The target is the alkylated DNA nucleotide flippase Atl1 from Frigoribacterium sp. CG_9.8.

Target sequence, possibly one domain of the protein: MLAVVEAIPPGRVVTYGDVAAAVGSHAARAVGQTLAHYGSELPWWRVIRASGHPAVDHESQALEQFRAESTPLIRSASGVFRVDLPAARWFP

Starting nanobody, numbered sequentially along the chain: EVQLQASGGGLVQAGGSLRLSCAASGSITEDYIMAWYRQSPGKERELVAKSTSRRTDYADSVKGRFTISNDAAKNTVDLQMNSLKPEDTAVYYCNALDLERLFFRRSGGDVWGQGTQVTVSS

All structures and binding effects described here are computational predictions, not measurements.

## Step 1: position 97

The predicted affinity conferred by changing L to Y at position 97 trails that of the incumbent, the best design so far, which here is the starting nanobody. In CDR3, L97 lies against A28 and R29 in a target helix. Tyrosine keeps only the A28 contact, suggesting that its rigid ring fits this surface less well.

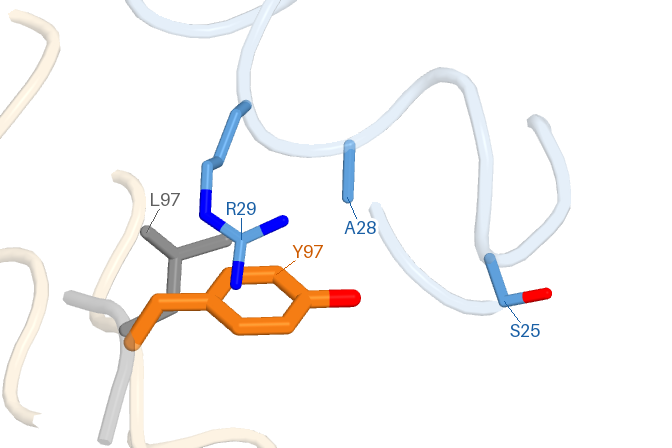
L to Y at position 97 beside target S25, A28 and R29, with the old side chain gray, the new one orange and target residues blue. Only one of the repeated predictions is pictured each time, with dashes for its possible hydrogen bonds; a bond that most other predictions lack is treated as absent in the text.

## Step 2: position 97

Changing L to F at position 97 reduces modelled target engagement relative to the incumbent. Phenylalanine touches both A28 and R29 of the target, although the binder's R55 stops packing against target A21. Since both aromatic residues fall short, the ring itself is a likelier difficulty than the tyrosine hydroxyl, and leucine stays.

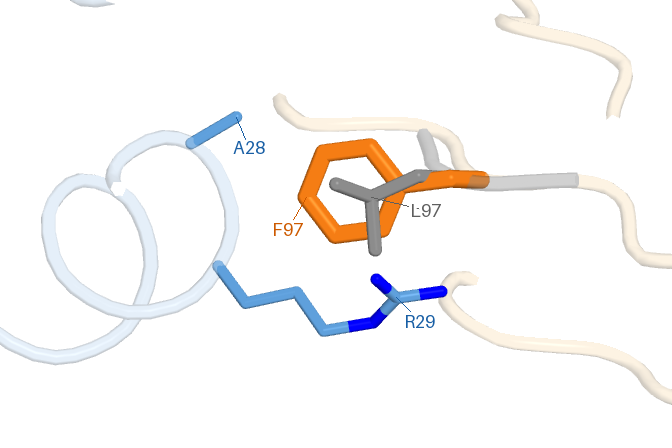
L to F at position 97, with target A28 and R29.

## Step 3: position 99

The computed effect on affinity of changing L to K at position 99 is strongly detrimental. L99, in CDR3, nestles among the target's helical residues Y16, V19, A20 and A28. With lysine, no reliable bound arrangement emerges, plausibly because a charged amine is costly to bury in such nonpolar surroundings.

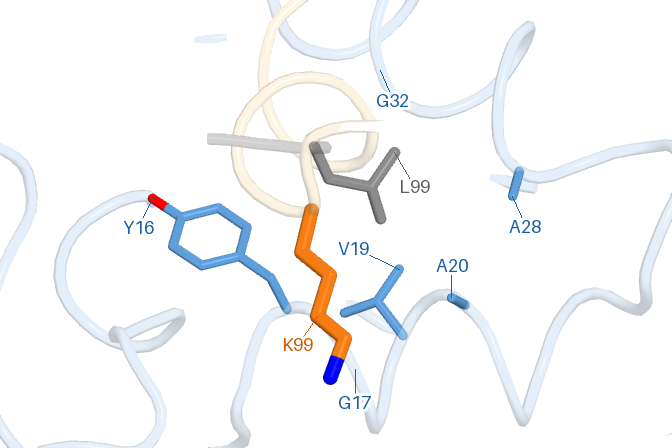
L to K at position 99, laid onto the earlier design's pose, with target Y16, V19, A20 and A28.

## Step 4: position 30

Carrying E to D at position 30, the binder is essentially unchanged in predicted binding. E30, in CDR1, rests on the target loop residue A50, which the shorter aspartate only grazes. The charge is preserved and the fuller contact appears dispensable, but the change offers no advantage and is not kept.

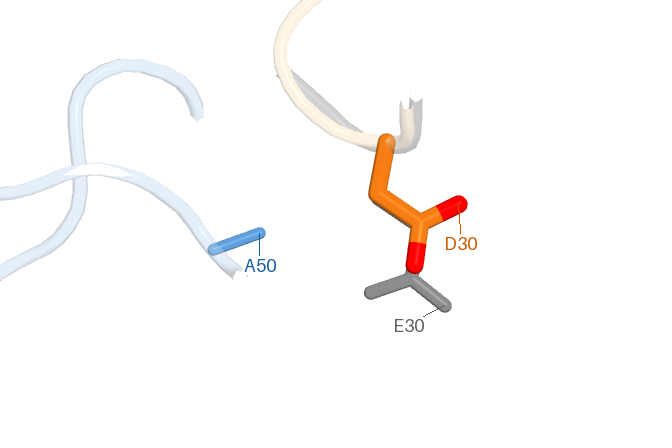
E to D at position 30, with target A50.

## Step 5: position 52

The expected affinity with T to S at position 52 roughly equals that of the incumbent. T52, in CDR2, only brushes target G17, A20 and A21, and serine, lacking the methyl group, makes no persistent contact. Such marginal contacts seem to contribute little, and threonine is retained.

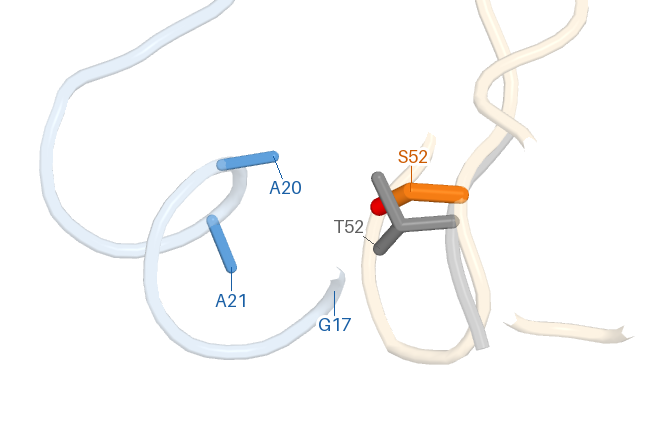
T to S at position 52, with target G17, A20 and A21.

## Step 6: position 54

Changing R to I at position 54 leaves predicted engagement comparable to that of the incumbent, which stands. R54, in CDR2, forms a salt bridge with target D18 but also lies near the like charge of target R89. Isoleucine gives up both and packs against target A21.

Elsewhere, the binder's Y37 gains a hydrogen bond to target R29, its K50 gains one to the backbone of target S25, and its D57 comes to touch S25, while its F103 loses target A36. These gains and losses may simply cancel.

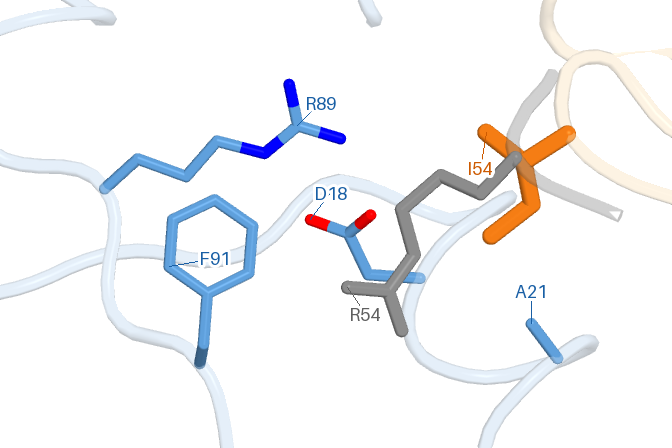
R to I at position 54, with target D18, A21, R89 and F91.

## Step 7: position 104

The modelled effect on affinity of changing F to I at position 104 is severely detrimental. F104, in CDR3, lies against A55 and H58 in a target loop, whereas the isoleucine variant cannot be placed on the target with confidence. Both side chains are hydrophobic, so the site probably depends on the reach and flat face of the ring.

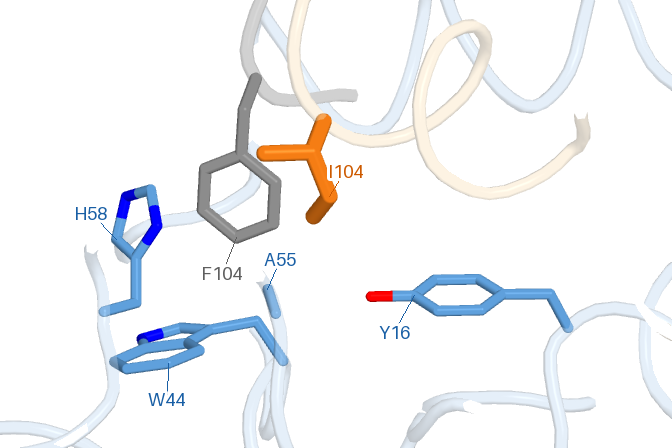
F to I at position 104, with target Y16, W44, A55 and H58.

## Step 8: position 31

Carrying D to E at position 31, the binder is impaired in predicted binding relative to the incumbent. D31, in CDR1, packs against target R49 and A50 and hydrogen bonds to the A50 backbone. Glutamate preserves all of this, so the contacts do not explain the decline. Aspartate stays.

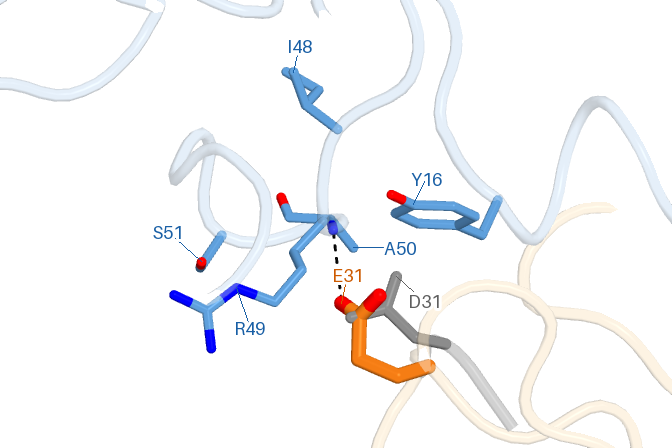
D to E at position 31, with target Y16, R49 and A50.

## Step 9: position 99

The computed affinity conferred by L to V at position 99 falls far short of the incumbent's. Leucine's packing against target Y16, V19, A20 and A28 gives way to an uncertain binding mode. Valine is nonpolar but shorter, and branches closer to the backbone. Together with the lysine result, this suggests that the site requires leucine's shape as well as its hydrophobicity.

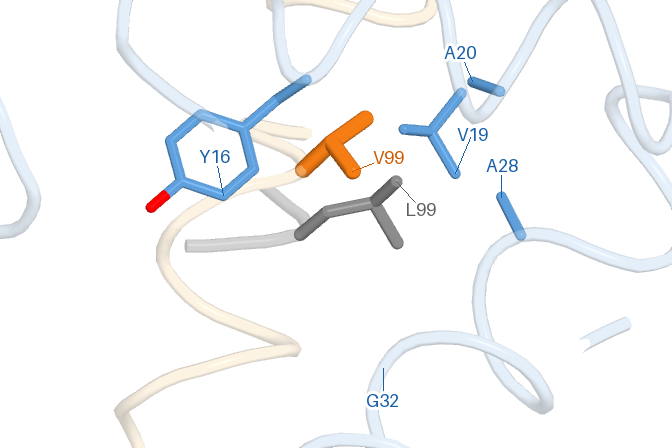
L to V at position 99, with target Y16, V19, A20 and A28.

## Step 10: position 100

Changing E to I at position 100 greatly reduces predicted engagement. E100, in CDR3, forms a salt bridge with target R49, hydrogen bonds to the backbone of target V56, and packs against the target's Y16, R49 and A55. Isoleucine can supply neither polar interaction, which may be why the variant has no well-defined placement on the target.

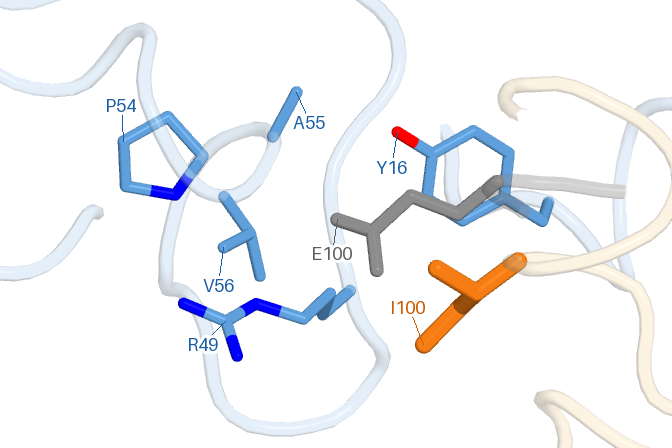
E to I at position 100, with target Y16, R49, A55 and V56.

## Step 11: position 105

Little effect on affinity is expected from changing R to H at position 105. R105, in CDR3, touches target A36 and hydrogen bonds to its backbone. Histidine keeps the packing without the bond, implying that neither this bond nor arginine's full charge is essential. The incumbent is unchanged.

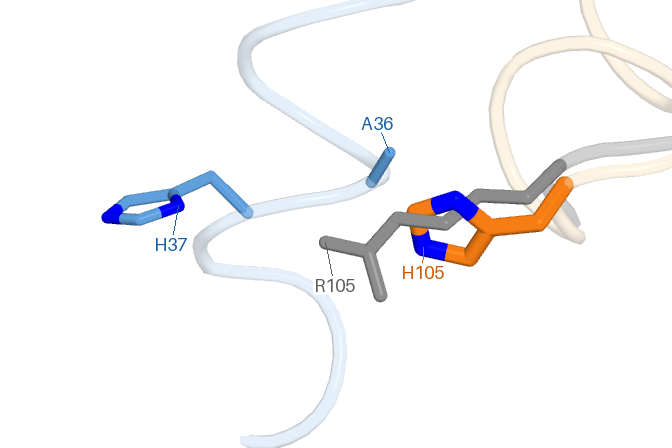
R to H at position 105, with target A36 and H37.

## Step 12: position 100

Carrying E to K at position 100, the binder is greatly impaired in modelled binding, and its position on the target becomes uncertain. Lysine would bring a positive charge to where glutamate pairs with target R49 and bonds to the V56 backbone. Since neutral isoleucine also fares badly, the missing carboxylate is the likely common cause, with repulsion a possible further cost.

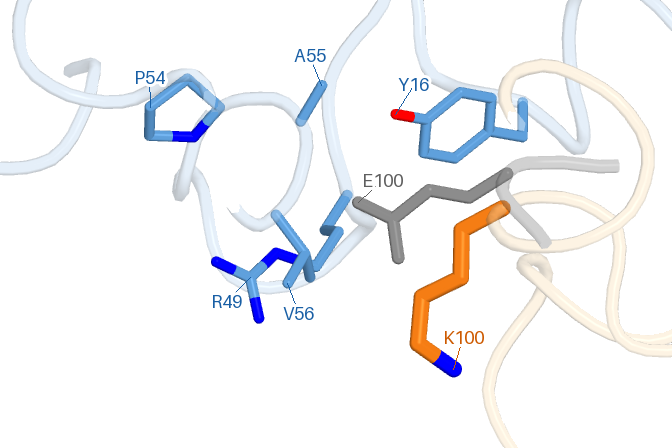
E to K at position 100, with target Y16, R49, A55 and V56.

## Step 13: position 97

The predicted affinity conferred by L to P at position 97 lies far below the incumbent's, and no dependable complex is obtained. Proline lacks leucine's reach toward target A28 and R29. It also restricts the backbone and removes an amide hydrogen, so it may distort the start of CDR3, a disruption that the aromatic replacements would not impose.

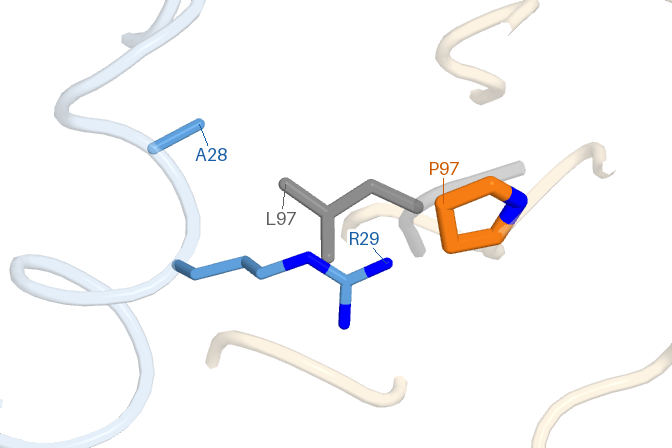
L to P at position 97, with target A28 and R29.

## Step 14: position 110

Changing D to Q at position 110 lowers computed engagement relative to the incumbent. D110, late in CDR3, packs against target R29 and forms a salt bridge with it. Neutral glutamine cannot reproduce that pairing, a plausible reason for the decline, although the variant's bound geometry is too uncertain to show what replaces it.

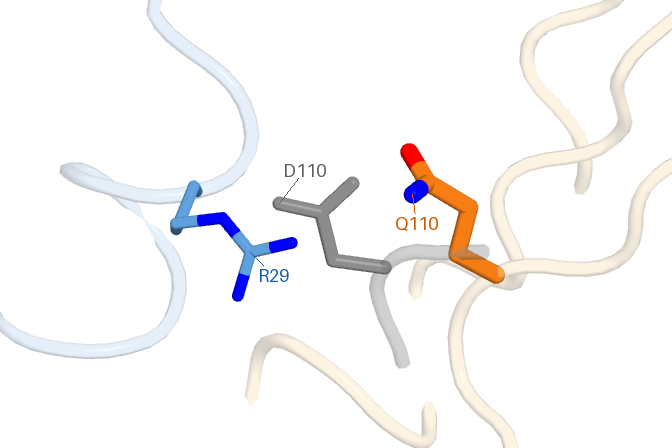
D to Q at position 110, with target R29.

## Step 15: position 30

The expected effect on affinity of changing E to R at position 30 is strongly detrimental, and the variant settles into no trustworthy pose. Losing glutamate's contact with target A50 is unlikely to be the explanation, since aspartate nearly loses it without penalty. More probably, a large cationic side chain is unwelcome beside the target loop that carries R49.

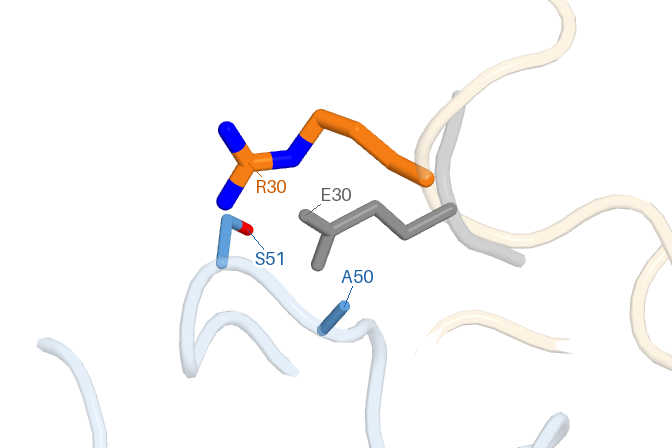
E to R at position 30, with target A50 and S51.

## Step 16: position 103

Carrying F to W at position 103, the binder is improved in predicted binding and becomes the new incumbent. F103, in CDR3, packs against target L35, A36, G39 and W44. Tryptophan gives up A36, keeps the others and extends to the target's V5, Y16 and V47, while the binder's neighbouring F104 gains contact with W44. The larger indole appears to fill a mostly hydrophobic pocket that phenylalanine only partly occupies.

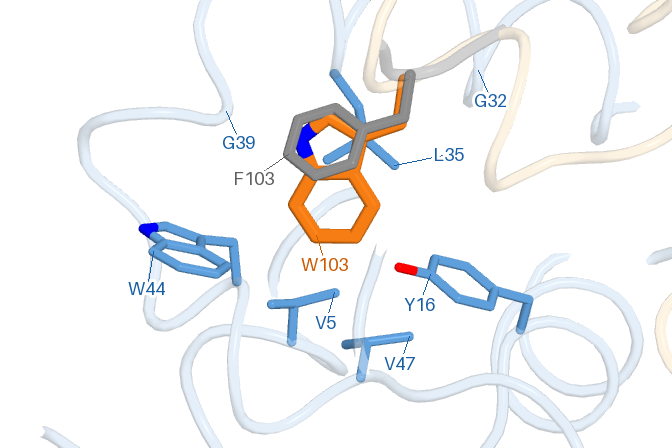
F to W at position 103, with target V5, Y16, L35, G39, W44 and V47.

## Step 17: position 29

The modelled affinity conferred by T to D at position 29 exceeds that of the W103 incumbent, and both changes are carried forward. T29, in CDR1, has no lasting contact with the target, whereas aspartate forms a salt bridge with target R49. The binder's D31 also gains packing against target Y16 and a hydrogen bond to the backbone of target G17, and its R54 reaches target A21. The added charge complementarity probably drives the gain, perhaps helped by these neighbouring adjustments.

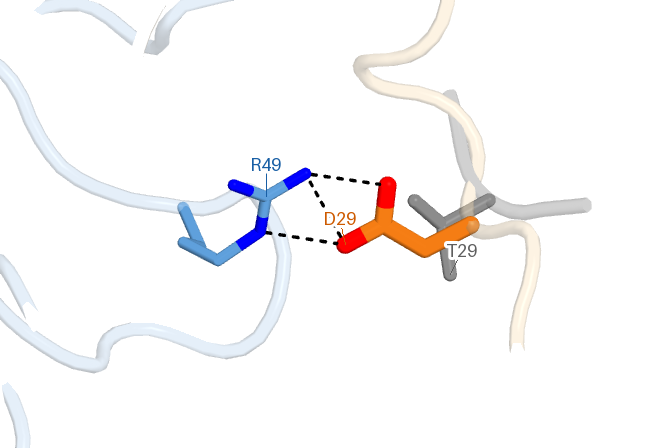
T to D at position 29, with target R49.

## Step 18: position 50

Changing K to F at position 50 improves predicted engagement over the incumbent carrying D29 and W103, and the change is kept. In that incumbent, K50 of CDR2 touches target S25 and hydrogen bonds to the backbone of target G24 and S25. Phenylalanine exchanges those bonds for packing across the target's G24, S25 and A28.

The binder's L47 and T52 now pack against target S25 and A20, respectively, and its R55 gains a hydrogen bond to the backbone of target A21, which R54 no longer touches. These small target residues plausibly offer a surface better covered by a flat ring than by a charged amine that must shed water.

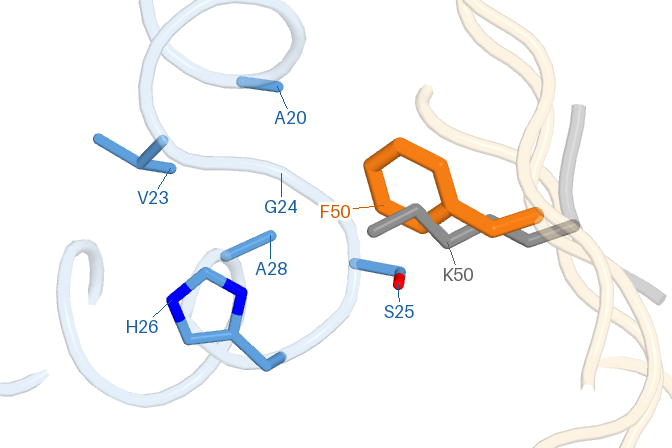
K to F at position 50, with target A20, G24, S25 and A28.

## The resulting design

The best design overall combines T to D at position 29, K to F at position 50 and F to W at position 103. It is predicted to bind far better than the starting nanobody, with a confidently modelled interface.

Final sequence: EVQLQASGGGLVQAGGSLRLSCAASGSIDEDYIMAWYRQSPGKERELVAFSTSRRTDYADSVKGRFTISNDAAKNTVDLQMNSLKPEDTAVYYCNALDLERLWFRRSGGDVWGQGTQVTVSS

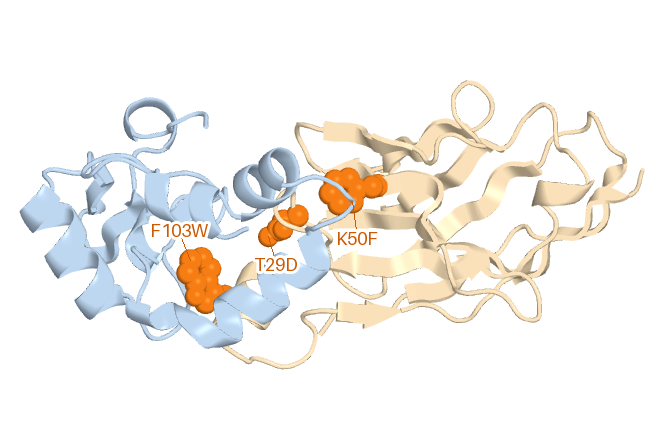
The whole final complex, with the target pale blue, the binder pale orange and the side chains that differ from the start as orange spheres.

## What the target asks of a binder

The predictions favor an interface built on closely fitted hydrophobic side chains, chiefly in CDR3. Binder position 99 prefers leucine against target Y16, V19 and A20, and position 97 prefers leucine against target A28 and R29. Aromatic rings suit other sites: tryptophan at 103 in the pocket around target L35 and W44, phenylalanine at 104 beside target A55 and H58, and phenylalanine at 50 over target G24, S25 and A28.

They also favor acidic partners for the target's arginines. In the final model, the binder's D29, D31, D98 and E100 all form salt bridges with target R49, and its D110 pairs with target R29. Of the acids tested, E100 appears especially hard to replace. Position 31 prefers aspartate to glutamate, while position 30 accepts either. Positions 52, 54 and 105 tolerate the single alternative tried at each, even where a salt bridge or hydrogen bond is lost.

The predictions argue against positive charge at binder positions 30, 99 and 100, against removing the carboxylate at 100 or 110, and against proline or the tested aromatic residues at 97. They also disfavor valine at 99 and isoleucine at 104, where hydrophobicity without the matching size and shape appears insufficient.